# Substitutions in a nanobody designed against uracil-DNA glycosylase

Target, uracil-DNA glycosylase: MGSETESLLKAWPVLREEVEQPYFAELMRFVREERATHGVYPPPNQMFAAFELTPYDKVKVVILGQDPYHQPGQAMGLSFSVPRGVKAPPSLSNIGKAMVADGVGQEPLPHGDLTQWAEQGVLLLNTALSVRQDQANSHAKEWKQFTDAAISRLDERDRPVVFVLWGQSAQKTLPLIHKQRDRVVDAPHPAARGPHQSDFRSRKTFSRVNALLEQHGEVPIDWALV

Starting nanobody, numbered sequentially rather than by an antibody scheme: QVQLQESGGGLVQAGGSLRLSCAASERPDVRWVVGWFRQAPGREREFLAQIYPKLGITYYAESVKDRTTISRDNAKNTVYLEMNNLNADDTGIYFCAARDVGISKRPGEYQYWGQGTQVTVSS

Computed backbone of the complex, before any changes:
């Protein structure tokens, strides 16, 4: 078992049976082969960062993305997040505007590093954890079983989890959400254009998440980025 | 527990650079953070930079970000601080410190400390 998988299981022991299945070994080999012949993001040490920064027992909120940013220097293993000093991509810029409209952000967005959210129990999960450079969704099929398992393990938990589902792609995970179904916060995708962009910005996603957390006796998320 | 050992301090000419090392006795947890602080005479400890060594995610104090780099070599369990364009105000004792979980700029939230290494900037 590789050191990255050991680190993952320390944070998420409920995934042990999943990573012991033959398909997971095939998935790890596939990603390794892709890295040997292509640019693949995020770097290996950040591929499981969302799980490692937000251990299973600490998850309060899930914000679901599709796959990592596919240009060099952008992806850091957290959905929508970019490192300090990297220009916010359009989706993240729009998230910043939604935060301002919701009373929890400032203009301009001070940076795009969402690690502060992860440290408070926000799982910033992409449904694919790797991507080939310049080829969006190129690893989507290979990751689906694993990330579906992670979502299902959170749904089965007695302690509440709030699921943030932005856009139709993320909302395709609804069939996996049963026990936590009353704690889904949906909106259009942050990259949506036209009326859907205004709708995304006005949905008060961040306040609605905190209202649900408080309803269940959880400490709300401090969404401010500093 | 974790033991931290700084090295690389000494006398530096103004306009010069420093490169400090912080060797750790154990492999850090992914959420484990190593930070650098300094203390000028008569002043409080000042946060300079911090890193999640496993993930390579770095953070800098605004006052030094344009001339400072924090990095690591995980094979050696070592974190480095480089700072350029030094001046007399950079004179002080430089400390590495580590925190079990998450970033912080507050010295009191760090559990493990090195002994400190003196850096003196001459004009």
């Amino acid at each position: 078992m590789g050191s990255e998988t050991e680190s993952l299981l320390k944070a998420w022991p409920v995934l042990r049976e999943e990573v012991e299945q033959p398909y997971f070994a095939e998935l790890m080999r596939f990603v390794r082969e892709e890295r040997a012949t292509h640019g693949v993001y995020p770097p290996p040490n950040q591929m499981f960062a969302a799980f490692e920064l937000t251990p299973y027992d600490k998850v309060k909120v899930v914000i679901l993305g599709q796959d990592p940013y596919h240009q060099p220097g952008q992806a850091m293993g957290l959905s929508f997040s970019v490192p300090r000093g990297v220009k916010a991509p359009p989706s993240l810029s729009n998230i910043g505007k939604a935060m301002v409209a919701d009373g929890v952000g400032q203009e301009p967005l001070p940076h795009g590093d969402l690690t502060q959210w992860a440290e408070q129990g926000v799982l910033l999960l992409n449904t694919a954890l790797s991507v080939r450079q310049d080829q969006a969704n190129s690893h989507a099929k290979e990751w689906k079983q694993f990330t579906d398992a992670a979502i299902s393990r959170l749904d089965e938990r007695d302690r509440p989890v709030v699921f943030v589902l932005w856009g139709q792609s993320a909302q395709k995970t609804l069939p996996l959400i049963h026990k936590q179904r009353d704690r889904v916060v949906d909106a259009p995708h942050p990259a949506a254009r036209g009326p859907h962009q205004s709708d995304f910005r006005s949905r008060k996603t961040f306040s609605r998440v905190n209202a649900l957390l408080e309803q269940h006796g959880e400490v709300p998320i401090d969404w401010a980025l500093v | 527990q974790v033991q931290l050992q700084e090295s690389g301090g000494g006398l530096v000419q103004a306009g010069g650079s420093l490169r400090l090392s912080c060797a750790a006795s154990e492999r850090p947890d992914v959420r484990w953070v190593v930070g650098w602080f300094r203390q000028a005479p008569g002043r409080e400890r000042e946060f300079l930079a911090q890193i999640y060594p496993k993930l390579g995610i770095t953070y800098y104090a605004e006052s030094v970000k344009d001339r400072t780099t924090i990095s690591r070599d995980n094979a050696k369990n070592t974190v480095y601080l480089e700072m350029n364009n030094l001046n007399a105000d950079d004179t002080g004792i430089y400390f590495c410190a580590a925190r079990d979980v998450g970033i912080s700029k507050r010295p009191g939230e760090y559990q493990y400390w090195g002994q400190g290494t003196q850096v003196t900037v001459s004009s």

Every gain, loss and tie described here was computed rather than measured, as were the structures.

## 1. Tyr59Ser

For binding to the target, Tyr59Ser was predicted to be very harmful compared with the starting design. In the binder's CDR2 loop, Tyr59 had rested against target Arg84 and Asp113 and hydrogen-bonded to Asp113 and Thr115. The serine variant could not be placed reliably, perhaps because so short a side chain left that patch uncovered.

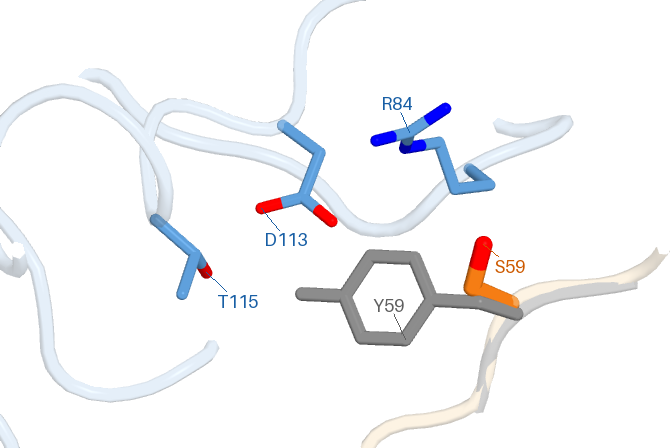
Tyr59Ser overlaid on the earlier pose, with the old side chain gray, the new one orange, and target Arg84, Asp113 and Thr115 blue. The close-ups each come from a single predicted structure, whose polar contacts are dashed; the description keeps to bonds found in a majority of the models.

## 2. Asp29Trp + Ile103Lys

The Asp29Trp + Ile103Lys variant seemed, in the model, to bind far less strongly than the current lead, still the starting design. Binder Asp29 in CDR1 had no stable partner, while Ile103 in CDR3 had hydrogen-bonded through its backbone to target Glu119. No dependable complex emerged, and the old contacts did not explain the loss.

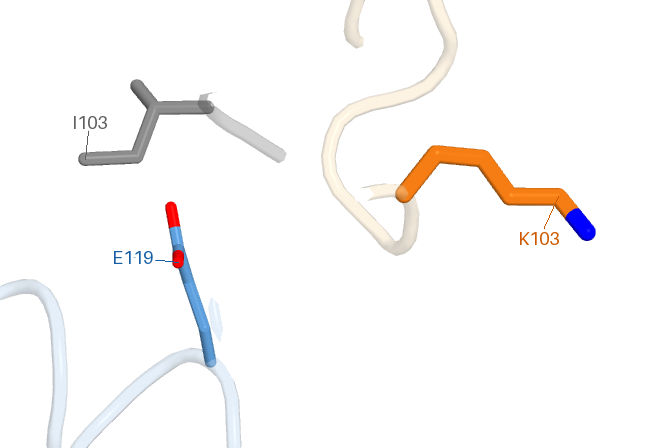
Ile103Lys overlaid on the earlier pose, beside target Glu119.

## 3. Ile57Val

Against the current lead, the Ile57Val variant lost heavily on predicted affinity. Ile57 in CDR2 had leaned on target Met76, and with valine the binding geometry became uncertain. Valine is similarly hydrophobic but one carbon smaller, which suggested that reach mattered here.

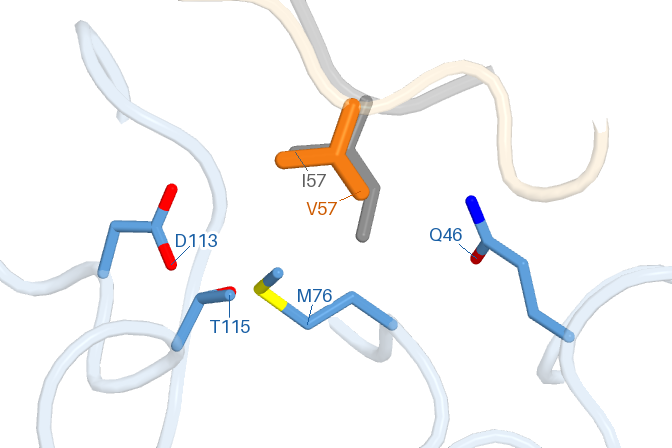
Ile57Val with target Gln46, Met76, Asp113 and Thr115.

## 4. Leu55Ser

For modelled binding, Leu55Ser was strongly detrimental. Leu55 in CDR2 had covered target Ala49 and Leu53 while its backbone hydrogen-bonded to Asn45 and Gln46. Serine could in principle keep those backbone bonds, so the lack of a convincing complex pointed to lost hydrophobic packing.

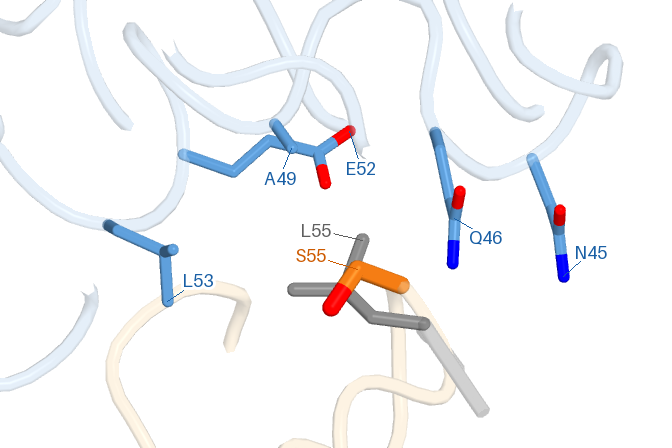
Leu55Ser with target Asn45, Gln46, Ala49, Glu52 and Leu53.

## 5. Asp29Tyr + Leu55Glu

When the binder took on Asp29Tyr + Leu55Glu, its predicted engagement with the target was severely impaired. No trustworthy arrangement was found. Putting a charge where leucine had met target Ala49 and Leu53 was a plausible cause, since binder Asp29 had no lasting contact to lose, but the two effects were not separated.

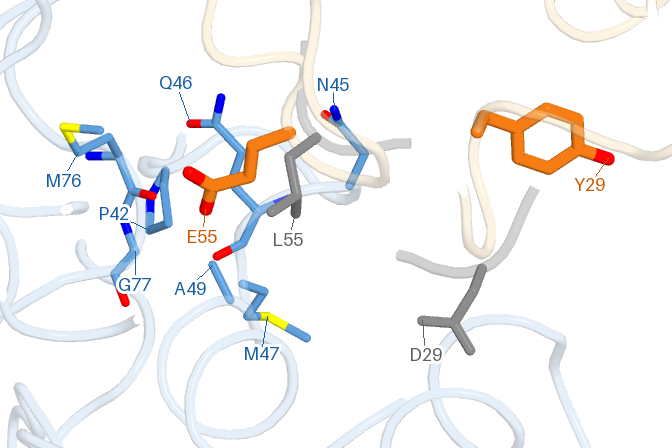
Asp29Tyr + Leu55Glu overlaid on the earlier pose, with target residues including Asn45, Gln46, Ala49 and Met76.

## 6. Gly102Arg

Per the model, Gly102Arg probably lowered affinity a great deal. Gly102 in CDR3 had only grazed target Glu119, and the arginine variant had no well-defined placement. A positive charge near target Lys10 may have been unwelcome, though the contacts did not establish that.

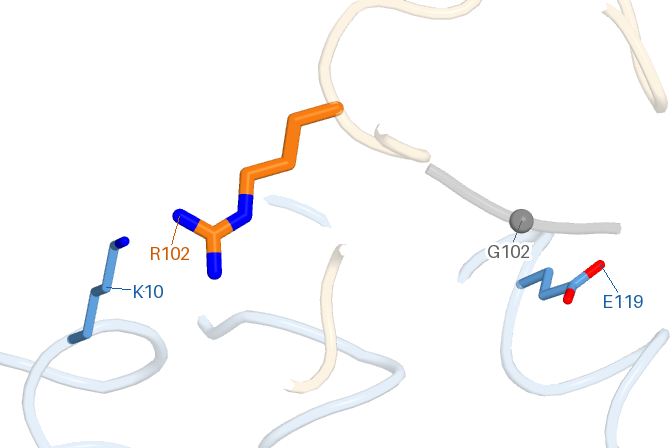
Gly102Arg overlaid on the earlier pose, with target Lys10 and Glu119.

## 7. Lys54Gln

For binding to the target, Lys54Gln was computed to be very harmful. Lys54 in CDR2 had formed salt bridges with target Glu4 and Glu52, along with backbone-mediated hydrogen bonding to Asn45. Neutral glutamine gave no reliable complex, suggesting that this acidic patch needed a positive partner.

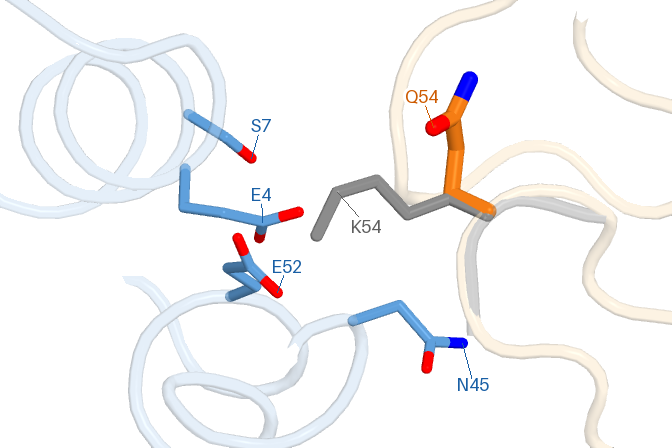
Lys54Gln overlaid on the earlier pose, with target Glu4, Ser7, Asn45 and Glu52.

## 8. Tyr52Thr + Leu55Pro

The Tyr52Thr + Leu55Pro variant was predicted to bind much less strongly than the current lead. Binder Tyr52 in CDR2 had lain against target Leu53 and Thr115 and hydrogen-bonded to Glu119. Threonine probably could not span that distance, and proline, lacking an amide hydrogen, may have disturbed the backbone bonds from binder position 55 to target Asn45 and Gln46. The pose was unresolved, and either substitution could have been responsible.

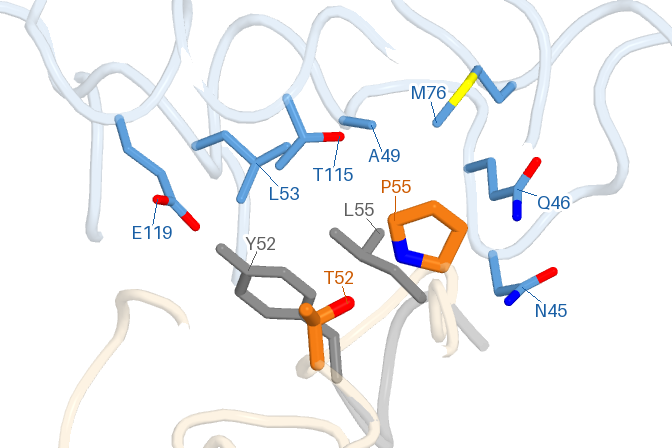
Tyr52Thr + Leu55Pro overlaid on the earlier pose, with target residues including Asn45, Gln46, Leu53, Thr115 and Glu119.

## 9. Arg31Met

Against the current lead, the Arg31Met variant won on predicted affinity by a wide margin and became the new lead. Arg31 in CDR1 had sat against target Leu53 and Pro55 without a salt bridge, whereas methionine settled against Glu52. Removing an unpaired charge from a hydrophobic surface may have helped.

Elsewhere, binder Arg99 gained a salt bridge to target Glu119, and binder Tyr52 and Ile57 gained packing against target Glu119 and Thr115, respectively. Binder Val30 lost contact with target Glu52, and binder Tyr59 gave up its hydrogen bonds, so the benefit may have reflected a broader resettling.

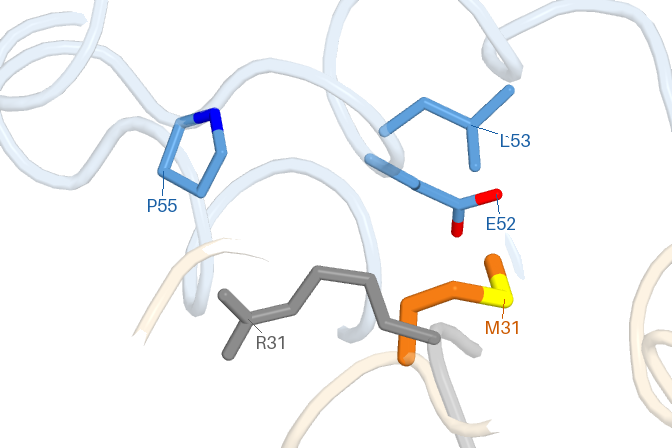
Arg31Met with target Glu52, Leu53 and Pro55.

## 10. Leu55Tyr + Val101Tyr

For modelled binding, Leu55Tyr + Val101Tyr was highly detrimental. Binder Tyr55 still touched target Ala49 and Leu53 and added a hydrogen bond to Glu52, but the backbone bonds to Asn45 and Gln46 disappeared. In CDR3, position 101 left target Leu53 and Glu119 for Lys10, Ala11 and Glu52.

The nanobody shifted, losing the lead's salt bridge from binder Asp29 to target Lys10 and the contact made by binder Met31. The larger rings may have pushed it out of register.

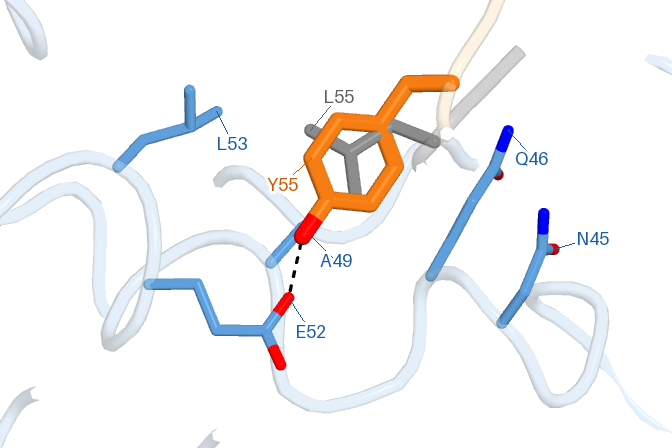
Leu55Tyr with target Asn45, Gln46, Ala49, Glu52 and Leu53.

## 11. Gly102Trp

When the binder took on Gly102Trp, its expected engagement was enhanced, and the substitution joined Arg31Met in the lead. Glycine had merely brushed target Lys58. Tryptophan spread across target Lys10, Ala11 and Pro55, hydrogen-bonded to the backbone of Glu52, and used its own backbone to bond to Lys58.

Target Leu53 also exchanged contact with binder Val101 for contact with Met31. The gain plausibly came from laying a flat, uncharged ring over underused surface.

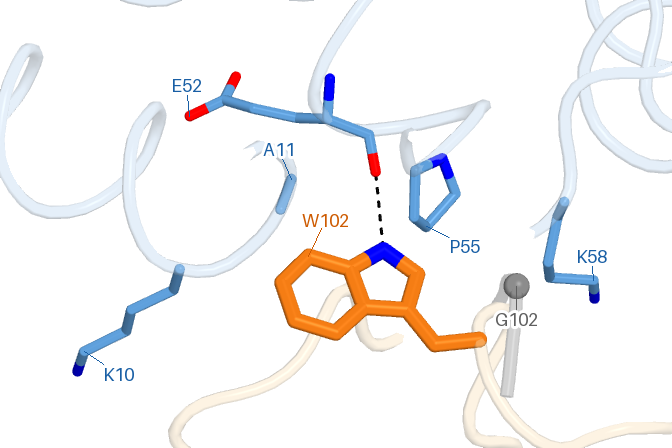
Gly102Trp with target Lys10, Ala11, Glu52, Pro55 and Lys58.

## 12. Lys54Arg + Ile57Tyr

Per the model, Lys54Arg + Ile57Tyr probably boosted affinity, and both substitutions were carried forward. Binder Arg54 kept the salt bridge to target Glu52 and the backbone bond to Asn45, but traded the Glu4 salt bridge for packing and a hydrogen bond with Ser7. Binder Tyr57 retained target Met76 and Thr115, reached Gln46, and hydrogen-bonded to the Met76 backbone.

Broader coverage apparently outweighed the loss of the bond between binder Trp102 and target Lys58, although neither substitution could be credited alone.

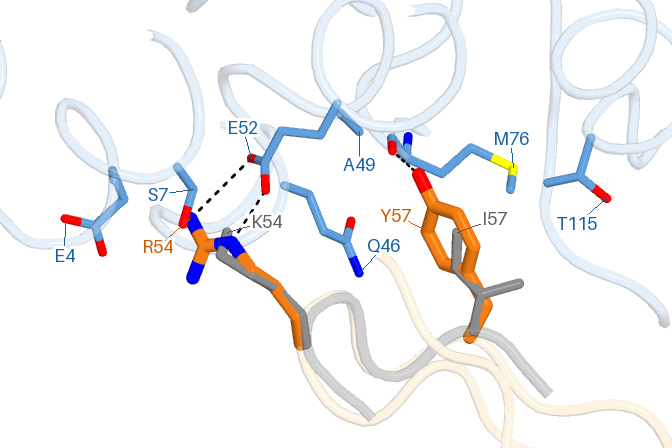
Lys54Arg + Ile57Tyr with target residues including Glu4, Ser7, Gln46, Glu52, Met76 and Thr115.

## 13. Asp29Ser + Tyr57Phe

For predicted binding, Asp29Ser + Tyr57Phe was essentially inconsequential, and the lead stayed unchanged. Binder Ser29 lost the salt bridge to target Lys10. Binder Phe57 still nestled against target Gln46, Met76 and Thr115 but lacked the hydroxyl for hydrogen bonding. Both polar interactions therefore looked dispensable, with the ring probably doing the work at position 57.

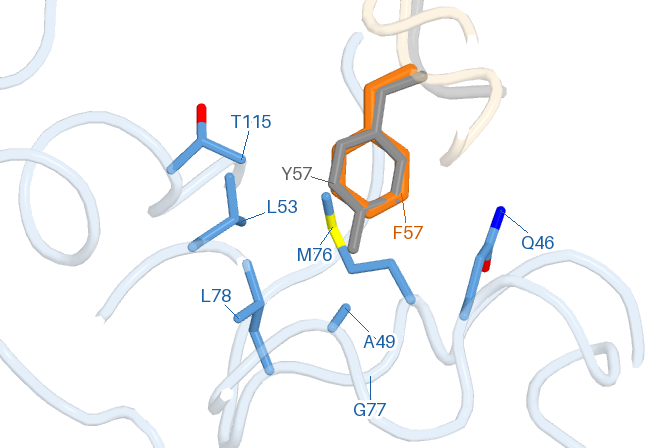
Tyr57Phe with target residues including Gln46, Met76, Gly77, Leu78 and Thr115.

## 14. Asp29Asn + Tyr59Asp

The Asp29Asn + Tyr59Asp variant appeared, by computation, to bind far less strongly than the current lead. Binder position 29 lost its salt bridge to target Lys10, position 59 came away from target Arg84, and the nanobody moved. Because losing that salt bridge had been tolerated in variant 13, Tyr59Asp was the likelier cause.

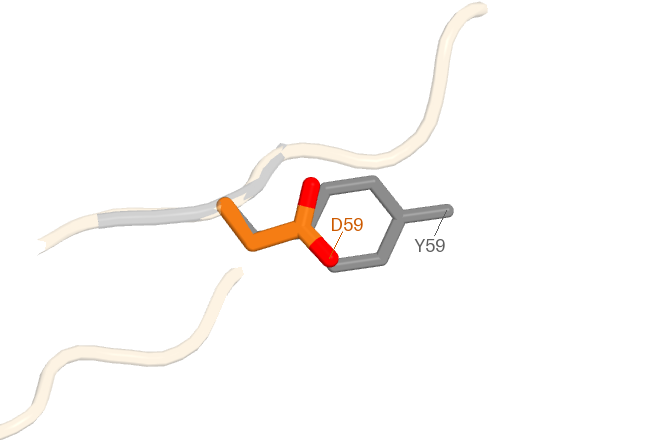
Tyr59Asp with the old binder overlaid on the new pose and no target residue close enough to draw.

## 15. Trp102Tyr

Against the current lead, the Trp102Tyr variant roughly tied on predicted affinity, so tryptophan stayed. Tyrosine kept the contact with target Pro55 and the hydrogen bond to the Glu52 backbone, while giving up Lys10 and Ala11. A smaller aromatic hydrogen-bond donor apparently sufficed.

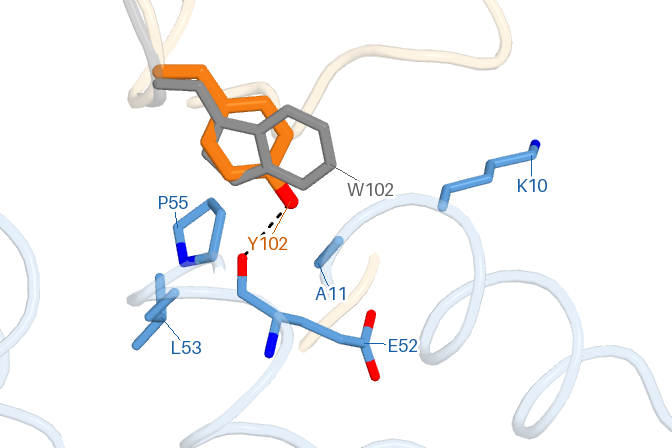
Trp102Tyr with target Lys10, Ala11, Glu52, Leu53 and Pro55.

## 16. Tyr59Leu

When the binder took on Tyr59Leu, its modelled engagement was about preserved, and the lead kept tyrosine. Leucine lay against target Arg84 as tyrosine had, and binder Trp102 regained its backbone bond to target Lys58. This suggested that position 59 needed nonpolar bulk more than a ring or hydroxyl.

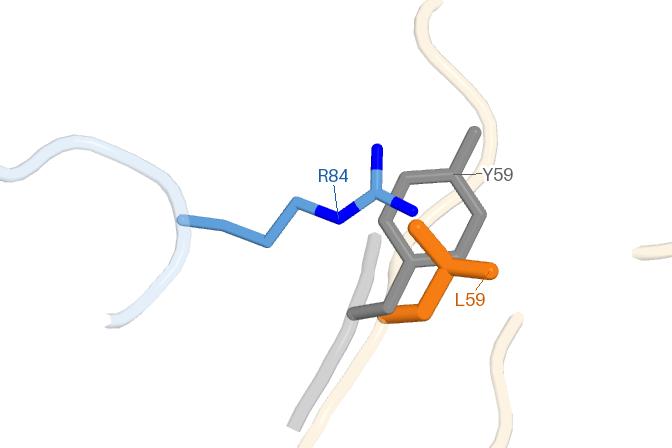
Tyr59Leu beside target Arg84.

## 17. Tyr59Asp + Val101Asn

Per the model, Tyr59Asp + Val101Asn probably lowered affinity sharply, and the pair was not kept. Binder Asp59 maintained contact with target Arg84 and even formed a salt bridge with it. However, binder Asn101 only skimmed target Leu53 and Glu119, where valine had pressed against Glu119, and binder Asp29 lost its salt bridge to target Lys10.

The new ion pair may not have repaid the cost of stripping water from more polar side chains, though each substitution's share remained unknown.

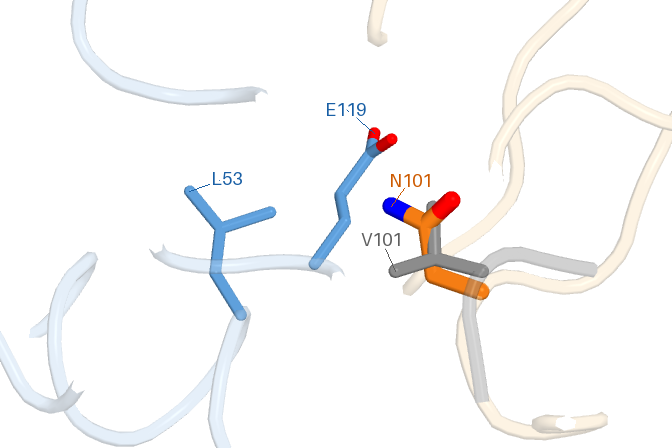
Val101Asn with target Leu53 and Glu119.

## The overall best design

Variant 12, carrying Arg31Met + Lys54Arg + Ile57Tyr + Gly102Trp, finished as the lead and was predicted to bind far better than the starting nanobody.

Final sequence: QVQLQESGGGLVQAGGSLRLSCAASERPDVMWVVGWFRQAPGREREFLAQIYPRLGYTYYAESVKDRTTISRDNAKNTVYLEMNNLNADDTGIYFCAARDVWISKRPGEYQYWGQGTQVTVSS

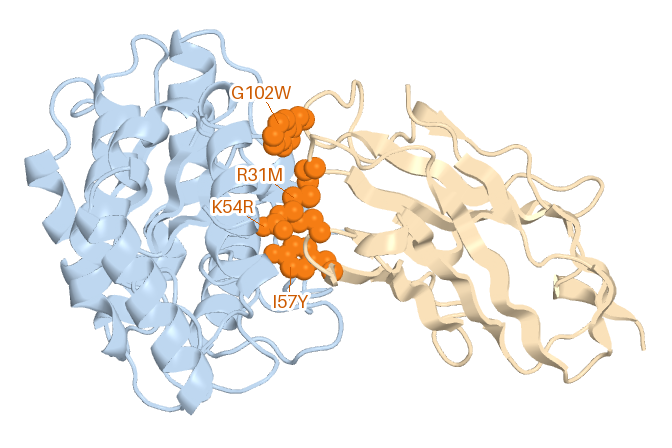
The final complex, with the target pale blue, the binder pale orange, and the side chains that differ from the start as orange spheres.

## What this target wanted from a binder

The predictions favored an interface centered on CDR2. Binder Tyr52 linked target Leu53 and Glu119, a positive side chain at position 54 paired with target Glu52, and binder Leu55 covered target Ala49 and Leu53 while its backbone held Asn45 and Gln46. Position 57 suited tyrosine or phenylalanine against target Met76, and position 59 suited tyrosine or leucine against target Arg84.

Around that core, the predictions preferred methionine to arginine at binder position 31, and tryptophan or tyrosine at 102, beside target Pro55 and the Glu52 backbone. Binder Arg99 and Val101 engaged target Glu119, while the salt bridge from binder Asp29 seemed optional.

They disfavored valine at binder position 57, serine at 55 or 59, neutral glutamine at 54, and arginine at 102. Every replacement of Leu55 or Val101 fared badly, as did aspartate at 59, although most of that evidence came from paired substitutions. Overall, the predictions favored adding well-fitted, uncharged surface while preserving the positive charge at 54 and the backbone hydrogen bonds of CDR2.